# A nanobody against an integrase-like protein from Serpentinicella alkaliphila

The nanobody covers a mostly helical surface of this integrase-like protein, where a charged patch borders exposed aromatic and aliphatic side chains. All structures and binding changes described here come from computation, and none was measured in the lab.

Target sequence: MSQLLEKMKMDLTLNEYSPNTQKTYLDNVSHLSKHFAKPPGLLTEDDIRDYLFHSITVRKLSSSFVNTAYSAIKFFFETTLGRDWNM

Starting nanobody: QVQLQESGGGLVAAGGSLRLSCAASGNTSSIAVVGWYRQAPGKERELVASITSGGRTKYADSVKGRFTISRDNAKNTVYLAMASLKPEDTAVYYCAALAFVPDAGSGGDLTVKYYWGQGTQVTVSS

In silico complex, binder last:
């Protein structure tokens, strides 16, 4: 697990997310990083828009699944990276 | 709510050109990505091109260099300019949009919504 994903796990614990939610969120950000073959800290808002569009349209994932992915990515950028979230 | 309406389809000879339009109405400021898909008879639907609200474009390999996606924000319309058309481009073309809309049940946080148009037929004759 990368240093950023370890920090994200710590942030999730400190914000009192359940272990199941922590796993789901970490899995989504890990998949995001693997999708682009680069660290998630280097991704832009357009990368995230493309990723979510691909998730619905190519991977055929449910609306519920994609909303969970959106929440996980939002947490990572806002809380772990400390960035403004501009979607 | 976002509504999408495609137009500009029709019959064209091989080597010809068409421009498809996807006009968006409703909560258009929430739209993050617009894409064009096509589905030929007996084939799976495939992504042809997409454009993000930040202006990033993507194309399927089969249309690169021939198709151009663009956006006119003043008209809330996304275009697909199709050139050098081939019989294998014959399909129903669909516009789709991904939007981030406020969800009252989550305190105004954004949720992801996805919308499809009705489709427009493109037929390329040899």
């Amino acid at each position: 697990m990368s240093q950023l994903l370890e920090k994200m796990k710590m942030d999730l614990t400190l914000n009192e997310y359940s272990p199941n939610t922590q796993k789901t969120y970490l899995d989504n950000v890990s998949h995001l990083s693997k999708h682009f073959a680069k660290p998630p800290g280097l991704l832009t808002e357009d990368d995230i828009r493309d990723y979510l569009f691909h998730s619905i349209t190519v991977r055929k994932l449910s609306s519920s699944f994609v909303n969970t992915a959106y929440s996980a990515i939002k947490f990572f950028f806002e809380t772990t990276l400390g960035r403004d979230w501009n979607m | 709510q976002v509504q999408l309406q495609e137009s500009g389809g029709g019959l064209v000879a091989a080597g010809g050109s068409l421009r498809l339009s996807c006009a968006a109405s409703g909560n258009t400021s929430s739209i993050a990505v617009v894409g064009w898909y096509r589905q030929a008879p007996g084939k799976e639907r495939e992504l042809v091109a997409s454009i993000t609200s930040g202006g990033r474009t993507k194309y399927a390999d089969s249309v690169k260099g021939r198709f151009t996606i663009s956006r006119d924000n003043a008209k809330n319309t996304v275009y697909l300019a199709m050139a050098s058309l081939k019989p294998e481009d014959t399909a129903v073309y669909y516009c789709a949009a991904l939007a981030f809309v406020p969800d009252a049940g989550s305190g105004g946080d954004l949720t992801v919504k996805y919308y499809w148009g009705q489709g427009t037929q493109v037929t390329v004759s040899s």

Numbering is sequential along each chain and follows no antibody scheme. Mutations are always in the binder. Each variant is built on and compared with the parent sequence, the best design up to that point.

## The surface around target Phe53

The first variant combines G35M and L98D. Binder Gly35 in CDR1 only grazes target Phe53, while Leu98 in CDR3 rests on target Leu52 and Phe53. The predicted effect is strongly negative, and no reliable binding mode emerges. Burying a carboxylate against hydrophobic residues is a likely cost, though the methionine may contribute.

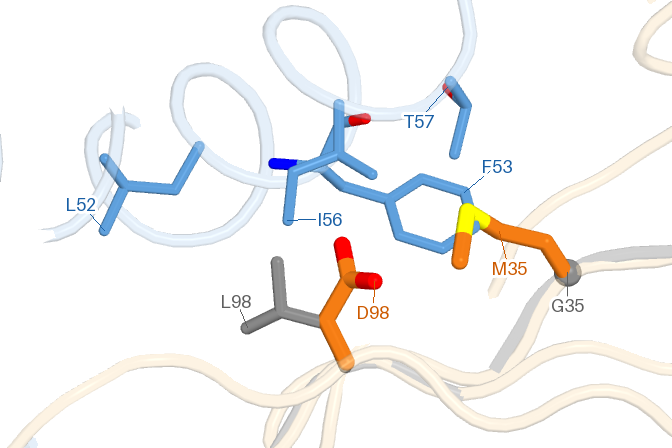
L98D and G35M overlaid on the parent complex near target Leu52 and Phe53, with old side chains gray, new ones orange and target residues blue. The close-ups each come from a single predicted structure, whose polar contacts are dashed; the description keeps to bonds found in a majority of the models.

R56P, L98Y and T111A come next. Binder Arg56 hydrogen-bonds to target Thr44, lies against Asp46 and forms salt bridges with Asp47 and Asp50. Binder Leu98 is as before, and Thr111 brushes target Asn67. This is a much poorer predicted binder, with no dependable placement. Proline cannot replace the salt bridges, and tyrosine may crowd the leucine's site.

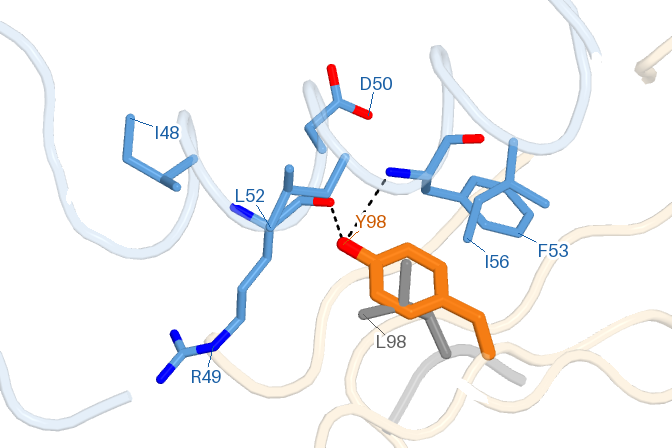
L98Y beside target Leu52, Phe53 and Ile56.

V33I, S50D and F100L alter binder Val33, which touches target Arg49 and Phe53; Ser50, which touches target Phe53; and Phe100, which meets target Leu52, Tyr70 and Met87. The variant is expected to be a weaker binder, and its position is uncertain. A charge beside target Phe53 or the smaller side chain at binder position 100 could be responsible.

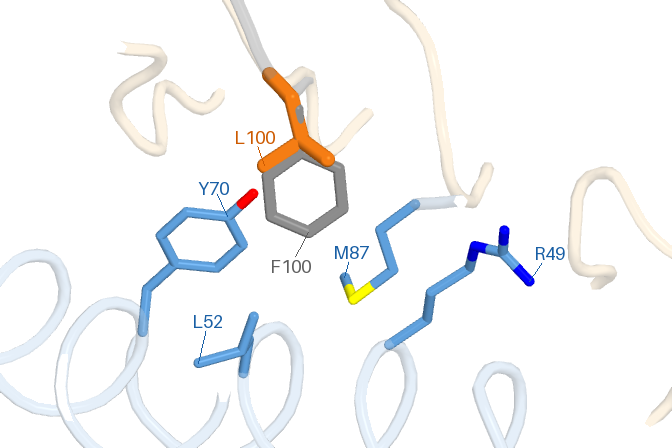
F100L among target Arg49, Leu52, Tyr70 and Met87.

L98V is paired with V112Q. Binder Leu98 covers target Leu52 and Phe53, while Val112 leans on target Tyr70 and hydrogen-bonds to Asn67 through its backbone. The pair is predicted to destabilize the complex, leaving the docking unresolved. A shorter side chain at one site and a polar one at the other probably weaken hydrophobic packing.

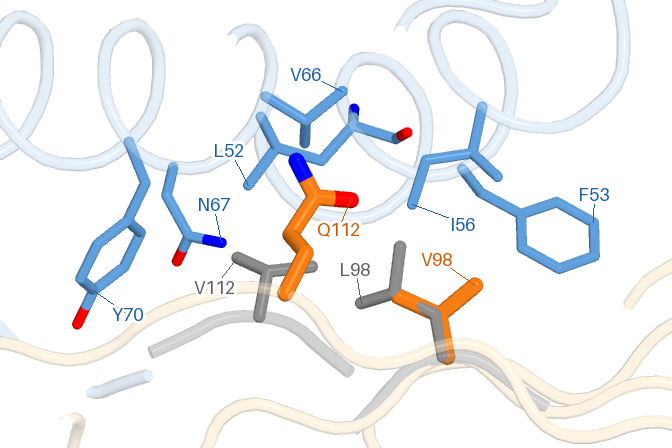
V112Q and L98V overlaid on the parent complex near target Leu52, Phe53, Asn67 and Tyr70.

G35P and G107P replace binder Gly35, at the edge of target Phe53, and Gly107, which has no lasting target contact. The result is a better predicted binder and becomes the parent sequence. Pro35 packs against target Phe53, Pro107 stays clear of the target, and binder Tyr37 loses its contacts with target Phe53 and Thr57. Added packing or a stiffer backbone may explain the gain, but neither proline is tested alone.

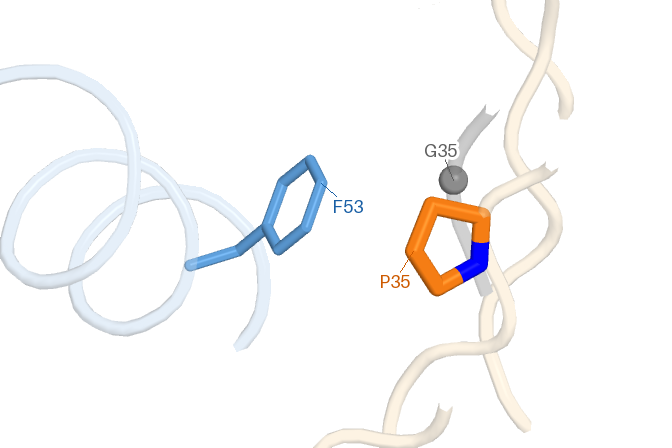
G35P next to target Phe53.

## The charged patch and the neighboring hydrophobic surface

R56E, G108L and Y114R affect binder Arg56, now paired with target Asp47 and Asp50; Gly108, just reaching target Lys74; and Tyr114, lying across target Phe53, Ile56 and Thr57. Predicted binding falls sharply, and no clear complex forms. Glutamate would be expected to repel the aspartates, although the other mutations may add to the loss.

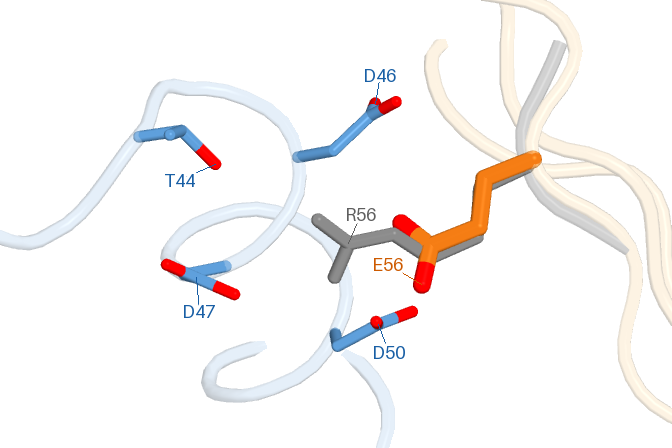
R56E overlaid on the parent complex, facing target Thr44, Asp46, Asp47 and Asp50.

In this parent, binder Leu98 contacts target Phe53 and Ile56, as does Tyr114, which also reaches target Thr57. Introducing L98Q and Y114N has a large negative predicted effect, with no trustworthy orientation. Two polar amides are probably poor cover for this greasy surface.

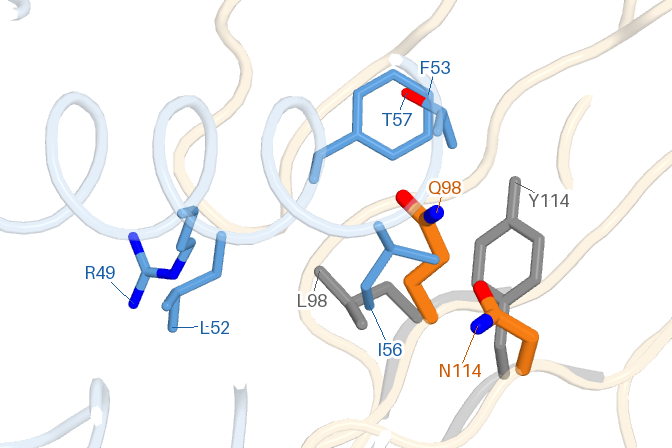
L98Q and Y114N overlaid on the parent complex near target Phe53, Ile56 and Thr57.

V33S and F100Y change binder Val33, against target Arg49 and Phe53, and Phe100, against target Leu52 and Met87. The variant is expected to be a far weaker binder and cannot be placed reliably. Each mutation brings a hydroxyl into a packed site, where it may shed water without finding a partner.

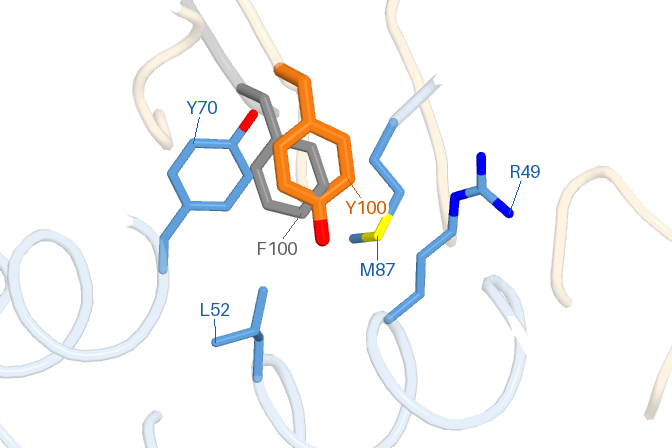
F100Y near target Arg49, Leu52, Tyr70 and Met87.

S53V, G54P and R56I all fall in CDR2. Binder Ser53 hydrogen-bonds to target Arg49, Gly54 skims target Asp46 and Arg49, and Arg56 pairs with target Asp47 and Asp50. The set is predicted to destabilize the complex greatly, and the binding geometry is unclear. Isoleucine gives up the charge pairing, and proline may distort the turn.

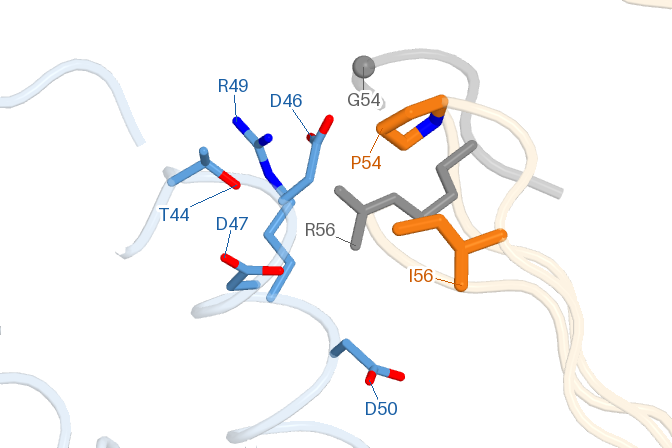
R56I and G54P beside target Asp46, Asp47, Arg49 and Asp50.

S53E and F100D replace binder Ser53, bonded to target Arg49, and Phe100, seated on target Leu52 and Met87. A much poorer predicted binder results, without a settled arrangement. Glutamate could in principle pair with the arginine, but aspartate in a hydrophobic site probably costs more.

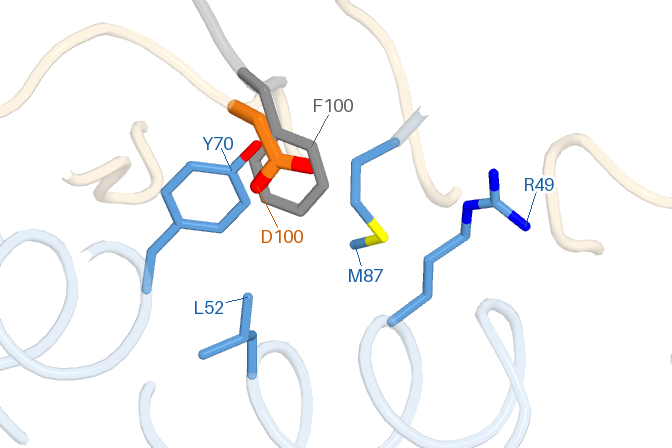
F100D overlaid on the parent complex near target Leu52, Tyr70 and Met87.

G54K and V112Y enlarge binder Gly54, in marginal contact with target Asp46 and Arg49, and Val112, currently against target Val66. The predicted effect is strongly negative, and the docking is again uncertain. The turn may need its glycine, or the tyrosine may not fit.

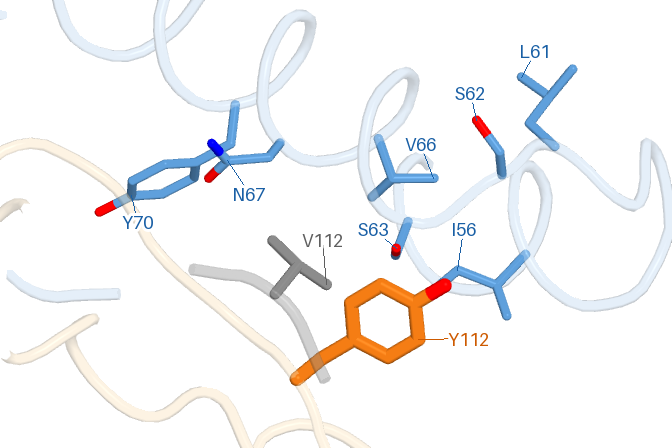
V112Y among target Ile56, Val66, Asn67 and Tyr70.

K58H and L98N act on binder Lys58, salt-bridged to target Asp50, and Leu98, on target Phe53 and Ile56. This variant is expected to bind far more weakly and has no convincing placement. Histidine is mostly neutral and asparagine is polar, so both charge pairing and packing probably suffer.

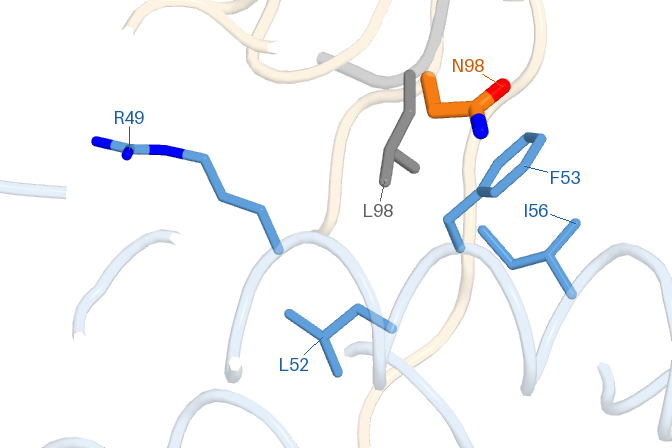
L98N overlaid on the parent complex beside target Leu52, Phe53 and Ile56.

## CDR3 and the region around target Asn67 and Tyr70

F100T and Y114N remove the rings of binder Phe100, on target Leu52 and Met87, and Tyr114, on target Phe53, Ile56 and Thr57. The variant is a poorer predicted binder. Thr100 touches target Tyr70 and Met87 but not Leu52, and Asn114 makes no steady contact. Binder Thr111 and the Val112 backbone gain hydrogen bonds to target Asn67, which apparently do not repay the lost packing.

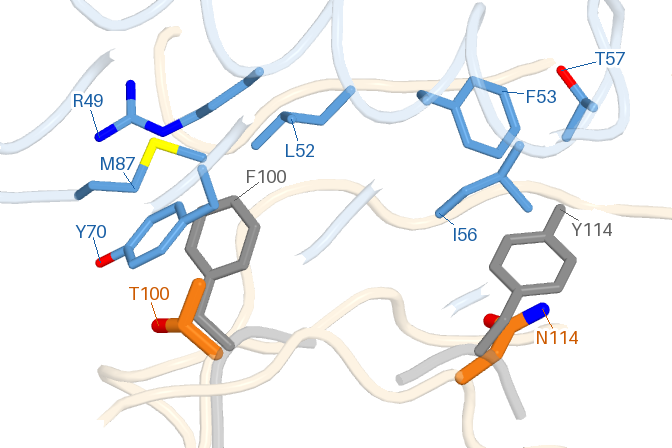
F100T and Y114N near target Leu52, Phe53, Ile56, Tyr70 and Met87.

S53A and L110D change binder Ser53, hydrogen-bonded to target Arg49, and Leu110, resting on target Tyr70. They are predicted to stabilize the complex substantially, and both pass into the parent sequence. Ala53 packs on target Arg49, so the serine's hydrogen bond seems dispensable. Asp110 lies against target Asn67 and hydrogen-bonds to it, and the binder's Val112 backbone also bonds to that asparagine. Better polar anchoring of CDR3 is a plausible reason, though the alanine may share the credit.

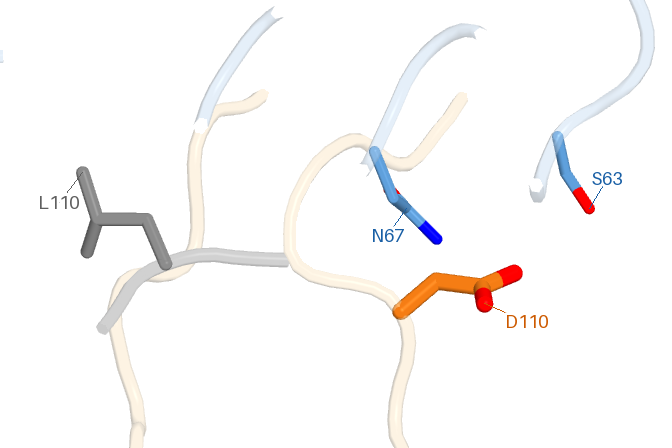
L110D near target Ser63 and Asn67, with the earlier binder overlaid on the new complex.

S106Y, D110K and Y114L follow. Binder Ser106 has no persistent contact, Asp110 engages target Asn67, and Tyr114 touches target Phe53 and Thr57. The predicted effect is positive, making this the parent sequence. Tyr106 settles on target Asn67, while Lys110 lies along target Tyr70 and Met87 and hydrogen-bonds to the Met87 backbone. Leu114 only skims target Ile56 and Thr57.

Elsewhere, the binder's Gly108 backbone bonds to target Ser71, Thr111 meets target Asn67, and Val112 takes over from Leu98 on target Ile56. The broader CDR3 contact probably helps. Since either charge at position 110 appears in an improved variant, hydrogen bonding may matter more there than sign.

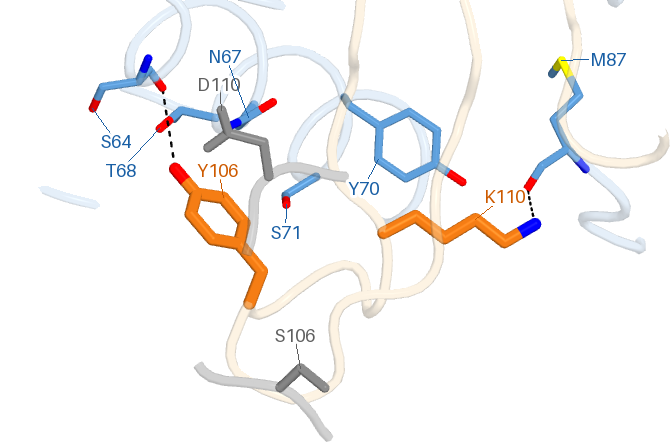
D110K and S106Y near target Asn67, Tyr70 and Met87, with the earlier binder overlaid on the new complex.

## The edge around target Asp46

A32G, G55L and R56K alter binder Ala32, against target Arg49, and Gly55, grazing target Asp46, along with Arg56. That arginine here bonds to target Thr44, rests on Asp46 and pairs with Asp47 and Asp50. The variant is expected to be a much weaker binder. Lys56 keeps the salt bridges but loses the other contacts, Gly32 hardly reaches target Arg49, and Leu55 adds little. Binder Val112 also leaves target Ile56. Charge alone may be insufficient at position 56, although the other mutations could account for the drop.

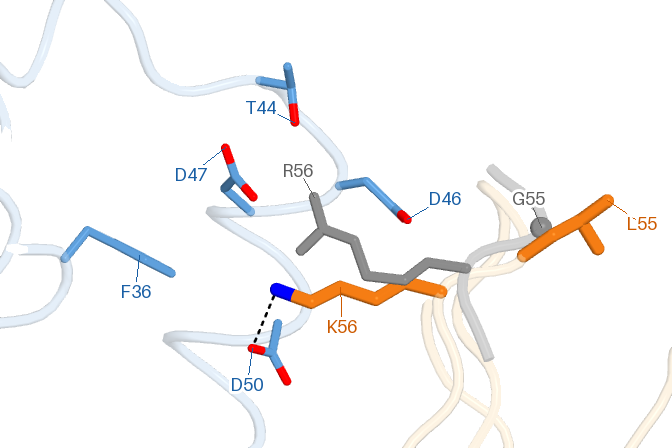
R56K and G55L beside target Thr44, Asp46, Asp47 and Asp50.

## What the predictions favor on this target

The best design carries G35P, S53A, S106Y, G107P, L110K and Y114L. It is a far better predicted binder than the starting nanobody, and its interface is modelled with confidence.

Final sequence: QVQLQESGGGLVAAGGSLRLSCAASGNTSSIAVVPWYRQAPGKERELVASITAGGRTKYADSVKGRFTISRDNAKNTVYLAMASLKPEDTAVYYCAALAFVPDAGYPGDKTVKLYWGQGTQVTVSS

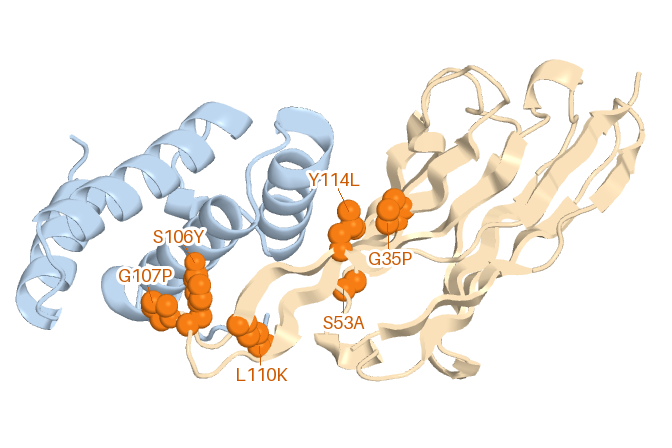
The final complex, with the target pale blue, the binder pale orange and side chains that differ from the start shown as orange spheres.

The predictions favor nonpolar cover for target Leu52, Phe53, Tyr70 and Met87, supplied chiefly by binder Val33, Pro35, Leu98 and Phe100. Binder Val112 extends it to target Ile56 and Val66. Every variant replacing Leu98, Phe100 or Val112 is predicted to bind less well, though always in combination with other mutations.

At the charged patch, they favor binder Arg56 and Lys58 opposite the target aspartates, Thr52 and the Gly54 backbone bonding to target Asp46, and small alanines at 32 and 53 against target Arg49. Around target Asn67, Ser71 and Met87, they favor CDR3 backbone hydrogen bonds, packing from Tyr106 and a hydrogen-bonding side chain at 110.

The changes to avoid, by these predictions, are polar or charged groups in the hydrophobic center, resizing binder Leu98 or Val112, and replacing Gly54 or the positively charged residues of CDR2.